# A nanobody against the sheet of ribosomal protein bS6

An exposed β-sheet presents a mixed chemical problem. Its nonpolar side chains can be covered, but the charges and backbone groups among them need new partners when water is displaced. The target here, bacterial small ribosomal subunit protein bS6, offers such a surface, with a helix alongside.

Target sequence: MRNYEVIFIIHPELDETASTALIEKVQGWITGAGGTVEKTDVWGKRTMAYSIRKQREGNYVYMQVAMPPAFVNELSTNLRLTEPVLRYLITAIG

Starting nanobody: QVQLVESGGGLVQAGGSLRLSCAASGFTDSIDYMAWYRQAPGKQRELVAAIIFEDGTLYADFVKGRFTISRGNAKNTVYLQMNSLSVEDTAVYYCATVVGRSGNVYDAYWGQGTQVTVSS

Predicted complex (target, then binder):
């Protein structure tokens, strides 16, 4: 197990119910691989209050996770193939 | 050979201010993620603030508007302006970065850290 930060941006037009389901799906991929999701924060409009003028920011999701290094490429592929996910970054933290 | 050099740490009285700098060198492409983390004695390293995907900024909840992250693109430099410091802010502050474009998985590059000590 190694610790990672997973950051991804959900399309702003995805409604709250669908966004919550997507977040839970990502969590499920990690736990299904034997990992743990230690923290999930949704930073969307709150963290960029003055960014209402930037229509394309979307909802930022930040996760602190522990997962096997061998799973990281699969998580990356799953995020890339998930259409409402506009961008993502997976960073090893330590 | 990517290198990060932090500076600007030191001893400051509670209520004071410090400005941390992180200069990055050895990059051949743009930087998608620059962040400040901190680690206090006996605690896990925690995110303080980050710039991601060109101009997105994010801050940990404990920052409460006291810190500002900013970028100086001409020098591949990121700054952390820390105001209203308290003893709970005492830690080693680390700069971290990821080089490359979104959609890939990267290990972060870390600096050596700069000590911030806040006295009451």
């Amino acid at each position: 197990m190694r610790n990672y930060e997973v950051i991804f941006i959900i399309h702003p037009e995805l409604d709250e119910t669908a966004s919550t389901a997507l977040i839970e799906k990502v969590q499920g991929w990690i736990t299904g691989a034997g990992g743990t999701v230690e923290k999930t924060d949704v930073w969307g409009k709150r963290t960029m209050a003055y960014s209402i003028r930037k229509q394309r920011e979307g909802n930022y999701v930040y996760m602190q996770v522990a997962m096997p290094p061998a799973f990281v490429n699969e998580l990356s592929t799953n995020l890339r193939l998930t259409e409402p996910v506009l961008r993502y970054l997976i960073t090893a933290i330590g | 050979q990517v290198q990060l050099v932090e500076s600007g740490g030191g001893l400051v009285q509670a209520g004071g201010s410090l400005r941390l700098s992180c200069a990055a060198s050895g990059f051949t492409d743009s930087i998608d993620y620059m962040a400040w983390y901190r680690q206090a004695p006996g605690k896990q390293r925690e995110l303080v603030a980050a710039i991601i995907f060109e101009d997105g900024t994010l801050y940990a909840d404990f920052v409460k508007g006291r810190f500002t992250i900013s970028r100086g693109n001409a020098k591949n430099t990121v700054y952390l302006q820390m105001n209203s410091l308290s003893v709970e802010d005492t830690a080693v502050y680390y700069c971290a970065t990821v080089v490359g474009r979104s959609g890939n998985v990267y290990d972060a590059y870390w600096g050596q850290g700069t000590q911030v000590t806040v006295s009451s």

Numbering is sequential along each chain and follows no antibody scheme. At the start, the binder's CDR3 pairs its backbone with target Ile90 and Ala92, while CDR2 covers a patch that includes target Ile7, Ile9, Trp43 and Tyr60. Binder Tyr33 and Tyr37 hydrogen-bond to target Glu5, and binder Asp107 forms a salt bridge with target Arg2.

Each variant is built on and compared with the reference, the best design so far. All structures and binding effects described here are computed, and only experiments could confirm them.

## V98Q and D107W

Our calculations indicate that V98Q with D107W disfavors complex formation with the target. In the reference CDR3, Val98 rests against target Thr91 and Asp107 pairs with target Arg2. Tryptophan cannot supply that negative charge, which may contribute, but the variant cannot be placed reliably and the swaps cannot be judged separately.

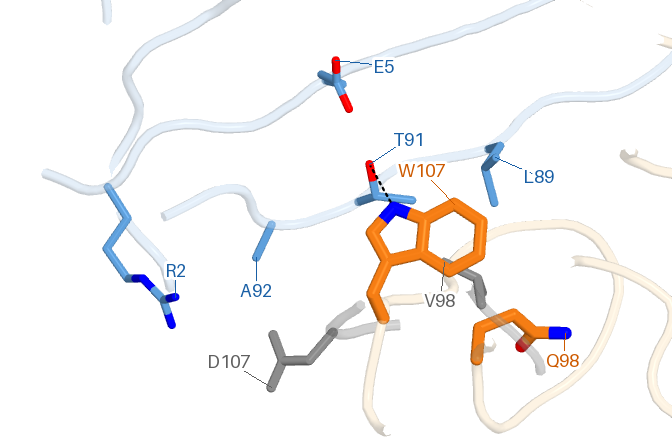
D107W and V98Q, with old side chains in gray, new ones in orange, and target residues including Arg2 and Thr91 in blue. The close-ups each come from a single predicted structure, whose polar contacts are dashed; the discussion ignores those that don't recur across predictions.

## Y33K and F53Y

As a result of Y33K and F53Y, predicted affinity is neither gained nor lost. In CDR1, Lys33 replaces tyrosine's hydrogen bond to target Glu5 with a salt bridge and still touches target Leu89. In CDR2, Tyr53 keeps phenylalanine's contacts with target Ile9 and Arg87, leaves Leu89 and hydrogen-bonds to the Tyr88 backbone. The exchanges appear to balance, and the reference stands.

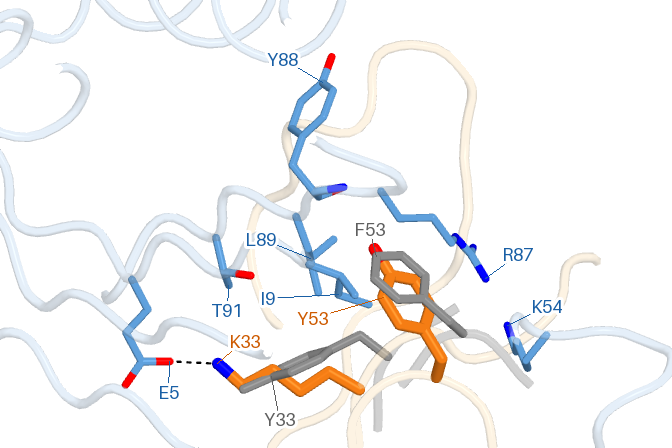
F53Y and Y33K beside target Glu5, Ile9, Arg87, Tyr88 and Leu89.

## G103E

Scoring G103E suggests better binding to the target. Gly103 in CDR3 has no steady partner, whereas Glu103 makes a backbone hydrogen bond with Ser76 on the target helix. Binder Tyr33 meanwhile loses its bond to target Glu5. Since no new salt bridge appears, the benefit may come from restraining a flexible loop. G103E is carried forward.

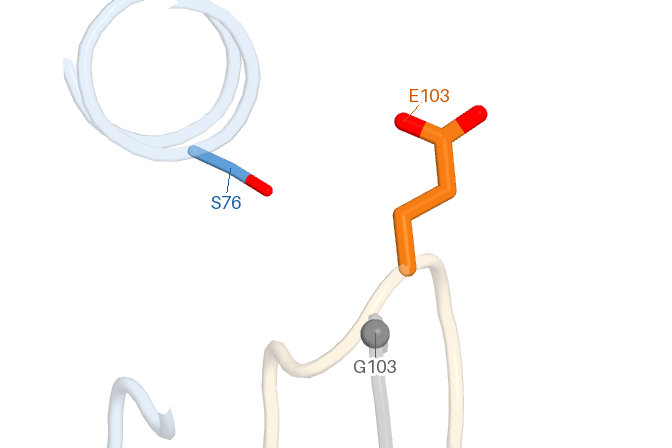
G103E near target Ser76, with the old binder laid onto the new pose.

## V105L and A108R

Our calculations indicate that V105L with A108R disfavors complex formation. In CDR3, Val105 sits against target Val72 and Ile90, but the longer leucine only grazes Val72. Binder Arg108 bonds to the target Ala92 backbone, as alanine does, and adds a salt bridge to target Glu5. The pose shifts, however, and binder Asn104 and Tyr106 lose their backbone pairing with target Ile90, plausibly outweighing the new charge pair.

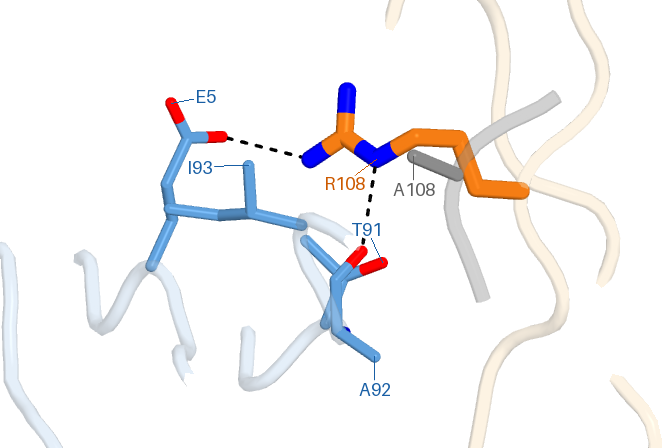
A108R with target Glu5, Thr91, Ala92 and Ile93.

## F53W and V105L

As a result of F53W and V105L, predicted affinity falls. Binder Trp53 covers much the same patch as phenylalanine, exchanging target Tyr60 for Leu89. Binder Leu105 keeps target Val72 but trades Ile90 for Tyr4. The nanobody shifts, and its framework Trp110 leaves target Ile93. Both variants with Leu105 move, hinting that leucine fits less well between helix and strand.

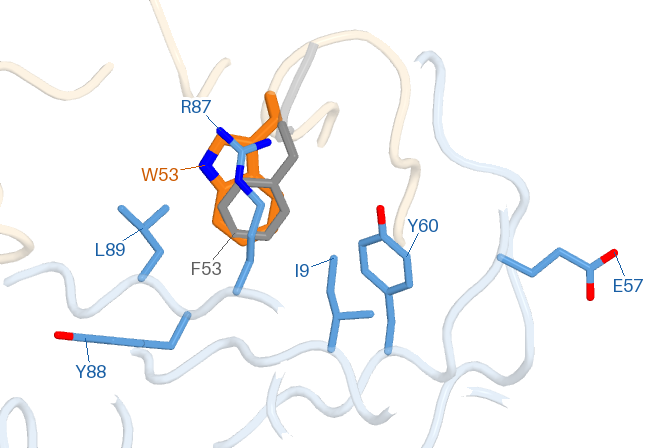
F53W among target Ile9, Tyr60, Arg87, Tyr88 and Leu89.

## N104D and A108R

Scoring N104D with A108R suggests poorer binding. Asn104 in CDR3 lies against target Tyr88 and pairs with the Ile90 backbone, while aspartate merely skims the target helix. Binder Arg108 again reaches target Glu5 and also bonds to Thr91, but in the shifted pose binder Val105 loses target Val72 and Ile90. The added polar contacts apparently cannot repay the loosening of the loop.

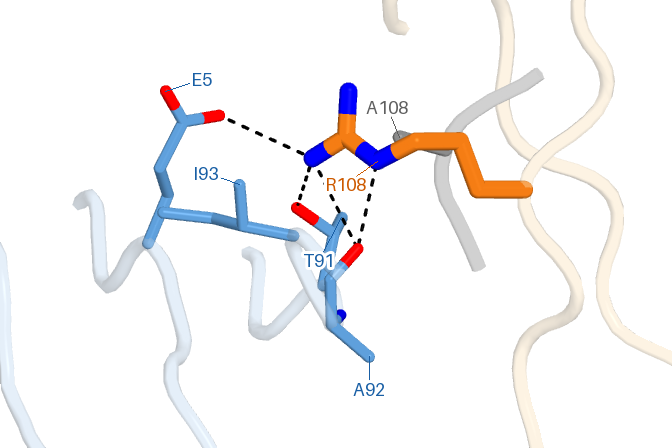
A108R beside target Glu5, Thr91, Ala92 and Ile93.

## Y33M and L58E

Our calculations indicate that Y33M with L58E strongly disfavors complex formation. In the reference, binder Tyr33 touches target Leu89, and Leu58 in CDR2 lies against target Trp43 and Tyr60. Putting a carboxylate against those rings could carry a desolvation cost, although the variant yields no dependable structure and Met33 may share responsibility.

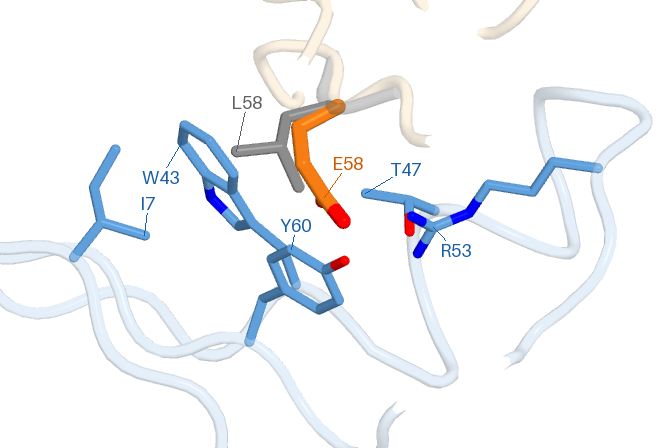
L58E near target Trp43 and Tyr60, with the variant laid onto the earlier design's pose.

## D107Y

As a result of D107Y, some predicted affinity is lost. The binder gives up its salt bridge to target Arg2 for a tyrosine contact with target Ala92. The pose shifts, and binder Asn104 and Ala108 lose their backbone bonds to target Ile90 and Ala92. This single swap suggests that the charge pair helps hold CDR3 in register.

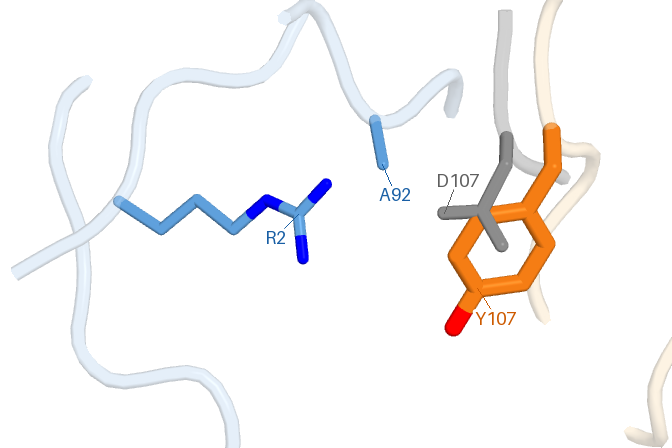
D107Y with target Arg2 and Ala92.

## F53W

Scoring F53W alone suggests essentially unchanged binding. Like phenylalanine, binder Trp53 meets target Ile9, Tyr60, Arg87 and Tyr88. Neighboring Glu54 and Asp55 gain contacts with target Tyr50 and Ala49, without evident benefit. The reference keeps phenylalanine, and the earlier loss with F53W and V105L now points toward the leucine or the combination.

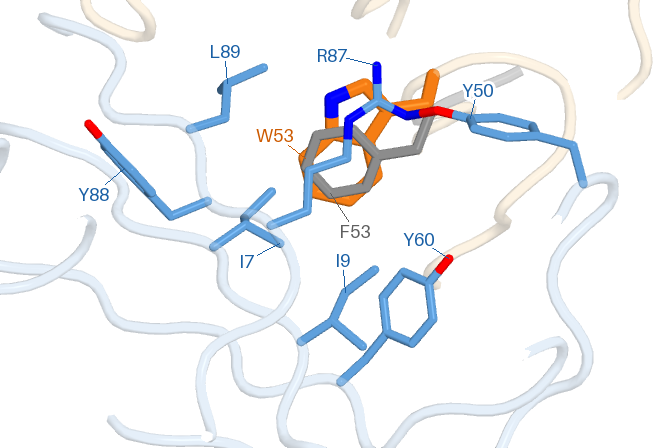
F53W with target Ile9, Tyr50, Tyr60, Arg87 and Tyr88.

## F53N and Y106I

Our calculations indicate that F53N with Y106I strongly disfavors complex formation. The binder loses the ring of Phe53, which covers the patch around target Ile9, and that of Tyr106, which rests on target Leu89 while its backbone pairs with the strand. Lost aromatic coverage is a reasonable explanation, but the variant's position is too uncertain to show it.

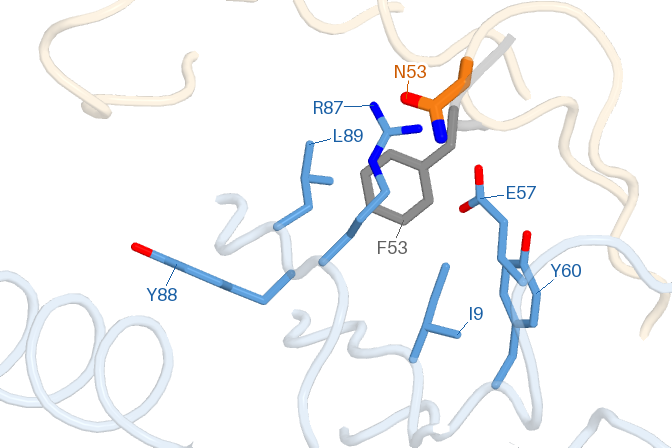
F53N near target Ile9, Tyr60, Arg87 and Tyr88, with the variant laid onto the earlier design's pose.

## D32G and R101V

As a result of D32G and R101V, predicted affinity is gained. Neither position 32 in CDR1 nor position 101 in CDR3 touches the target steadily, before or after, so direct contacts do not explain the result. An effect on loop conformation is possible. Both swaps join G103E in the reference.

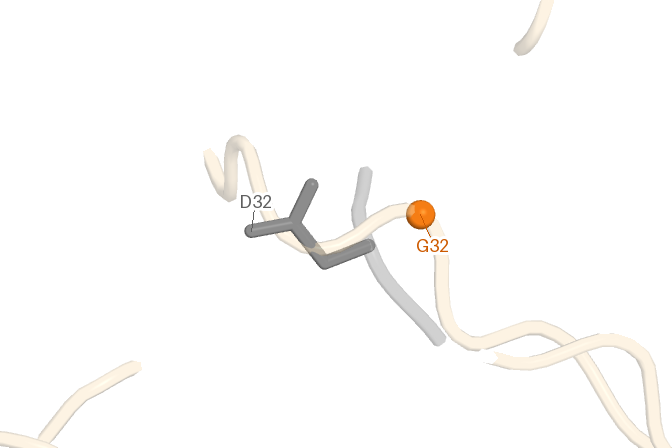
D32G, with no target residue close enough to be drawn.

## L58Y and A108R

Scoring L58Y with A108R suggests much poorer binding. Binder Tyr58 retains target Trp43 and hydrogen-bonds to Asp41, but gives up leucine's contact with target Tyr60. Binder Arg108 forms its salt bridge to target Glu5 as framework Tyr37 loses its packing against that glutamate. The same exchange occurs in the earlier Arg108 variants, so arginine may be intruding on an existing interaction.

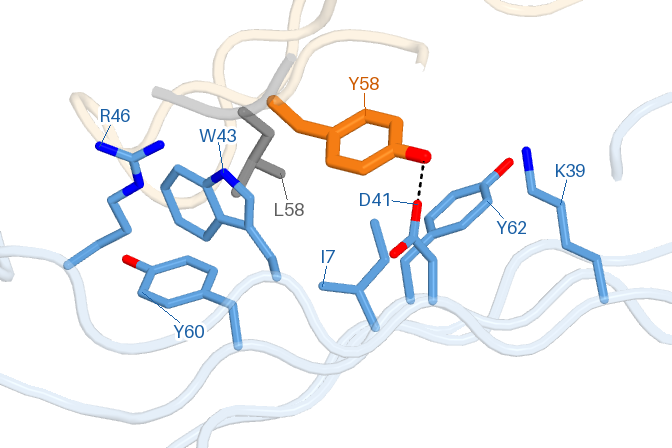
L58Y among target Asp41, Trp43, Tyr60 and Tyr62.

## G56Y and N104F

Our calculations indicate that G56Y with N104F strongly disfavors complex formation. In CDR2, Tyr56 reaches target Arg56 and Tyr60, where glycine hardly makes contact. Binder Phe104 preserves the backbone bond to target Ile90 and still lies against Tyr88, but lacks the hydrogen bond that Asn104 makes to that tyrosine in the current reference. This loss may matter, as may binder Ile52 leaving target Leu89.

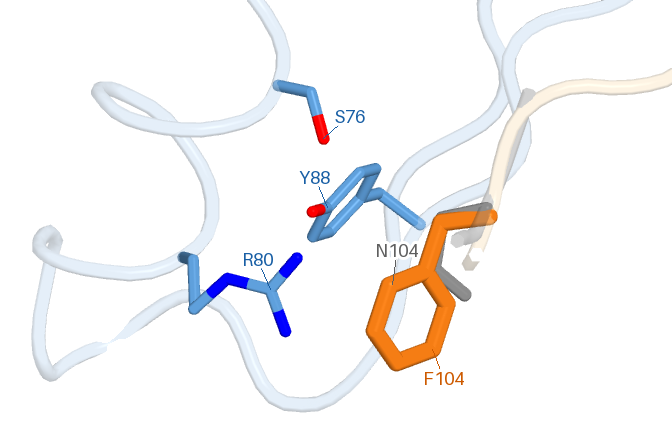
N104F beside target Ser76, Arg80 and Tyr88.

## N104L

As a result of N104L, predicted affinity drops sharply. Leucine is close to asparagine in size but has no amide. The binder loses both the hydrogen bond to target Tyr88 and this position's backbone pairing with target Ile90, leaving only glancing contact. With no second swap involved, the result suggests that the site depends on asparagine's particular shape and polarity.

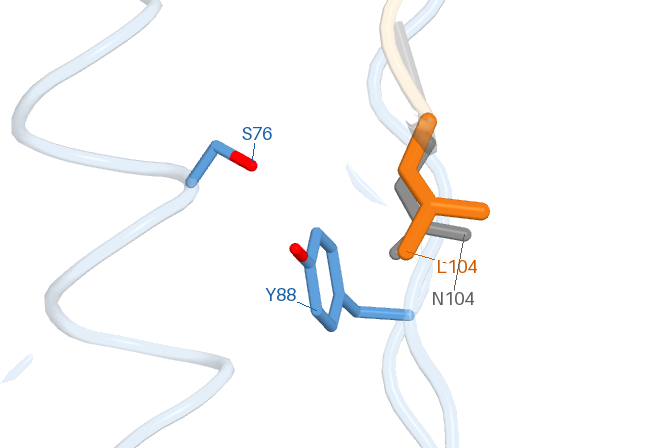
N104L with target Ser76 and Tyr88.

## L58I and Y106Q

Scoring L58I with Y106Q suggests much poorer binding. Binder Ile58 keeps target Trp43 but loses Tyr60. Binder Gln106 maintains the backbone pairing with target Ile90 and Ala92, yet no longer covers Leu89 and Thr91 as tyrosine does. Farther along, binder Ala108 and Trp110 lose their holds on target Ala92 and Ile93. The ring may help seat this stretch, though its effect is not isolated.

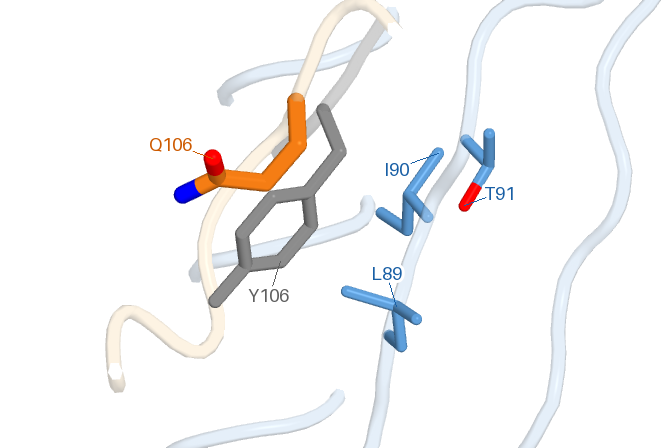
Y106Q beside target Leu89, Ile90 and Thr91.

## Y106I and D107N

Our calculations indicate that Y106I with D107N strongly disfavors complex formation. These adjacent CDR3 swaps remove the ring that covers target Leu89 and Thr91 and the charge that meets target Arg2. No trustworthy arrangement emerges for the variant, so any explanation rests on these former contacts.

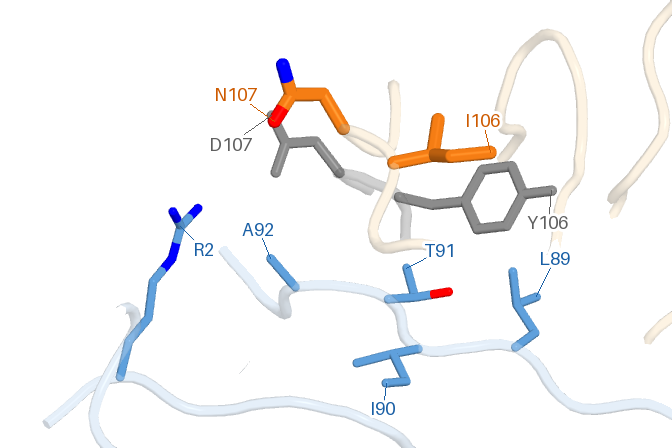
Y106I and D107N with target Arg2, Leu89, Ile90, Thr91 and Ala92.

## L58V and V98Y

As a result of L58V and V98Y, predicted affinity rises. Binder Val58, though smaller than leucine, keeps both target Trp43 and Tyr60. Binder Tyr98 settles against target Thr91, which valine only brushes in the reference. Elsewhere, binder Tyr33 gains a hydrogen bond to target Arg87, and binder Phe53 and Glu54 reach target Leu89 and Tyr50. The pair seems to improve the fit across the sheet, and both swaps are carried forward.

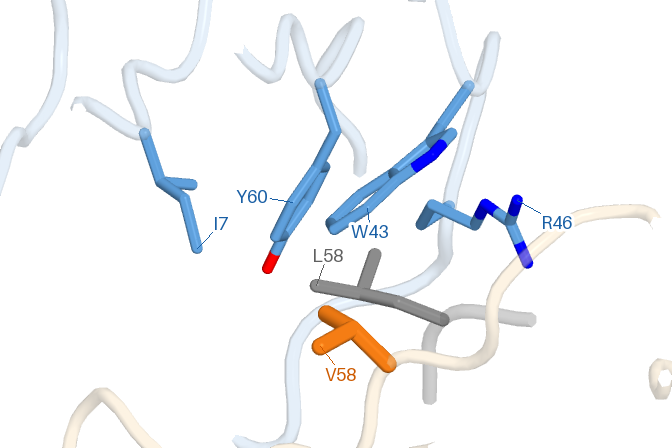
L58V among target Ile7, Trp43, Arg46 and Tyr60.

## N104A and A108R

Scoring N104A with A108R suggests much poorer binding. Alanine removes the amide of binder Asn104, the partner of target Tyr88, while arginine adds bulk where binder Ala108 pairs with target Ala92. The modelled complex is too uncertain to interpret, but the result agrees with the earlier swaps at both positions.

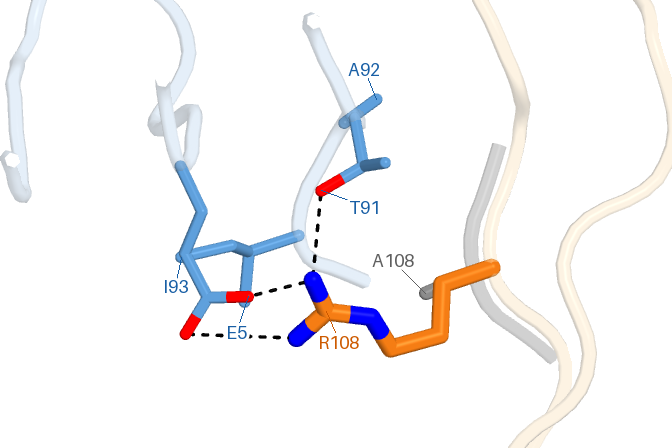
A108R near target Glu5, Thr91, Ala92 and Ile93.

## S102H

Our calculations indicate that S102H is about neutral toward complex formation. Ser102 in CDR3 scarcely reaches Asn73 on the target helix, whereas histidine hydrogen-bonds to it. Binder Tyr33, however, loses its bond to target Arg87. One change may offset the other, and the reference keeps serine.

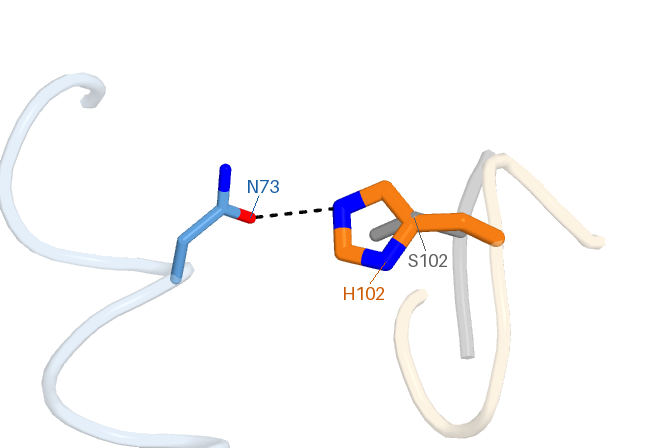
S102H beside target Asn73.

## The design with D32G, L58V, V98Y, R101V and G103E

The best design overall carries these five swaps and is predicted to bind far better than the starting nanobody, with a confidently modelled interface.

Final sequence: QVQLVESGGGLVQAGGSLRLSCAASGFTDSIGYMAWYRQAPGKQRELVAAIIFEDGTVYADFVKGRFTISRGNAKNTVYLQMNSLSVEDTAVYYCATYVGVSENVYDAYWGQGTQVTVSS

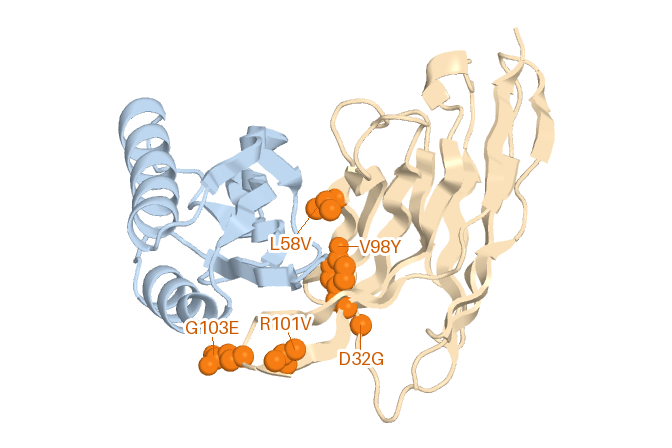
The whole final complex, with the target in pale blue, the binder in pale orange and side chains that differ from the start as orange spheres.

## What bS6 asks of a binder

The predictions favor a CDR3 that lies along the target strand, with the backbones of binder residues 104, 106 and 108 paired to target Ile90 and Ala92. Single swaps give the clearest support to binder Asn104, a small amide beside target Tyr88, and binder Asp107, a negative charge facing target Arg2. Paired swaps also suggest keeping a compact valine at binder position 105, an aromatic ring at 106 and a small alanine at 108.

Across the sheet, the favored binder has an aromatic residue at 53, where phenylalanine and tryptophan fare alike, and a modest nonpolar residue at 58 that reaches both target Trp43 and Tyr60. Valine there is favored together with binder Tyr98 against target Thr91. In the final model, framework Tyr37, Asp61 and Trp110 add contacts with target Glu5, Arg46 and Ile93. Binder Glu103 and the Gly32 and Val101 pair are also favored, although none makes a steady contact in that model.

The predictions argue against replacing the binder's amide at 104, removing its charge at 107 or stripping its aromatic cover from the sheet. Arginine at 108, never tested alone, appears only in variants expected to bind less well. On this surface, a new salt bridge or hydrogen bond seems to be worth little if it disturbs the strand pairing and the packing around it.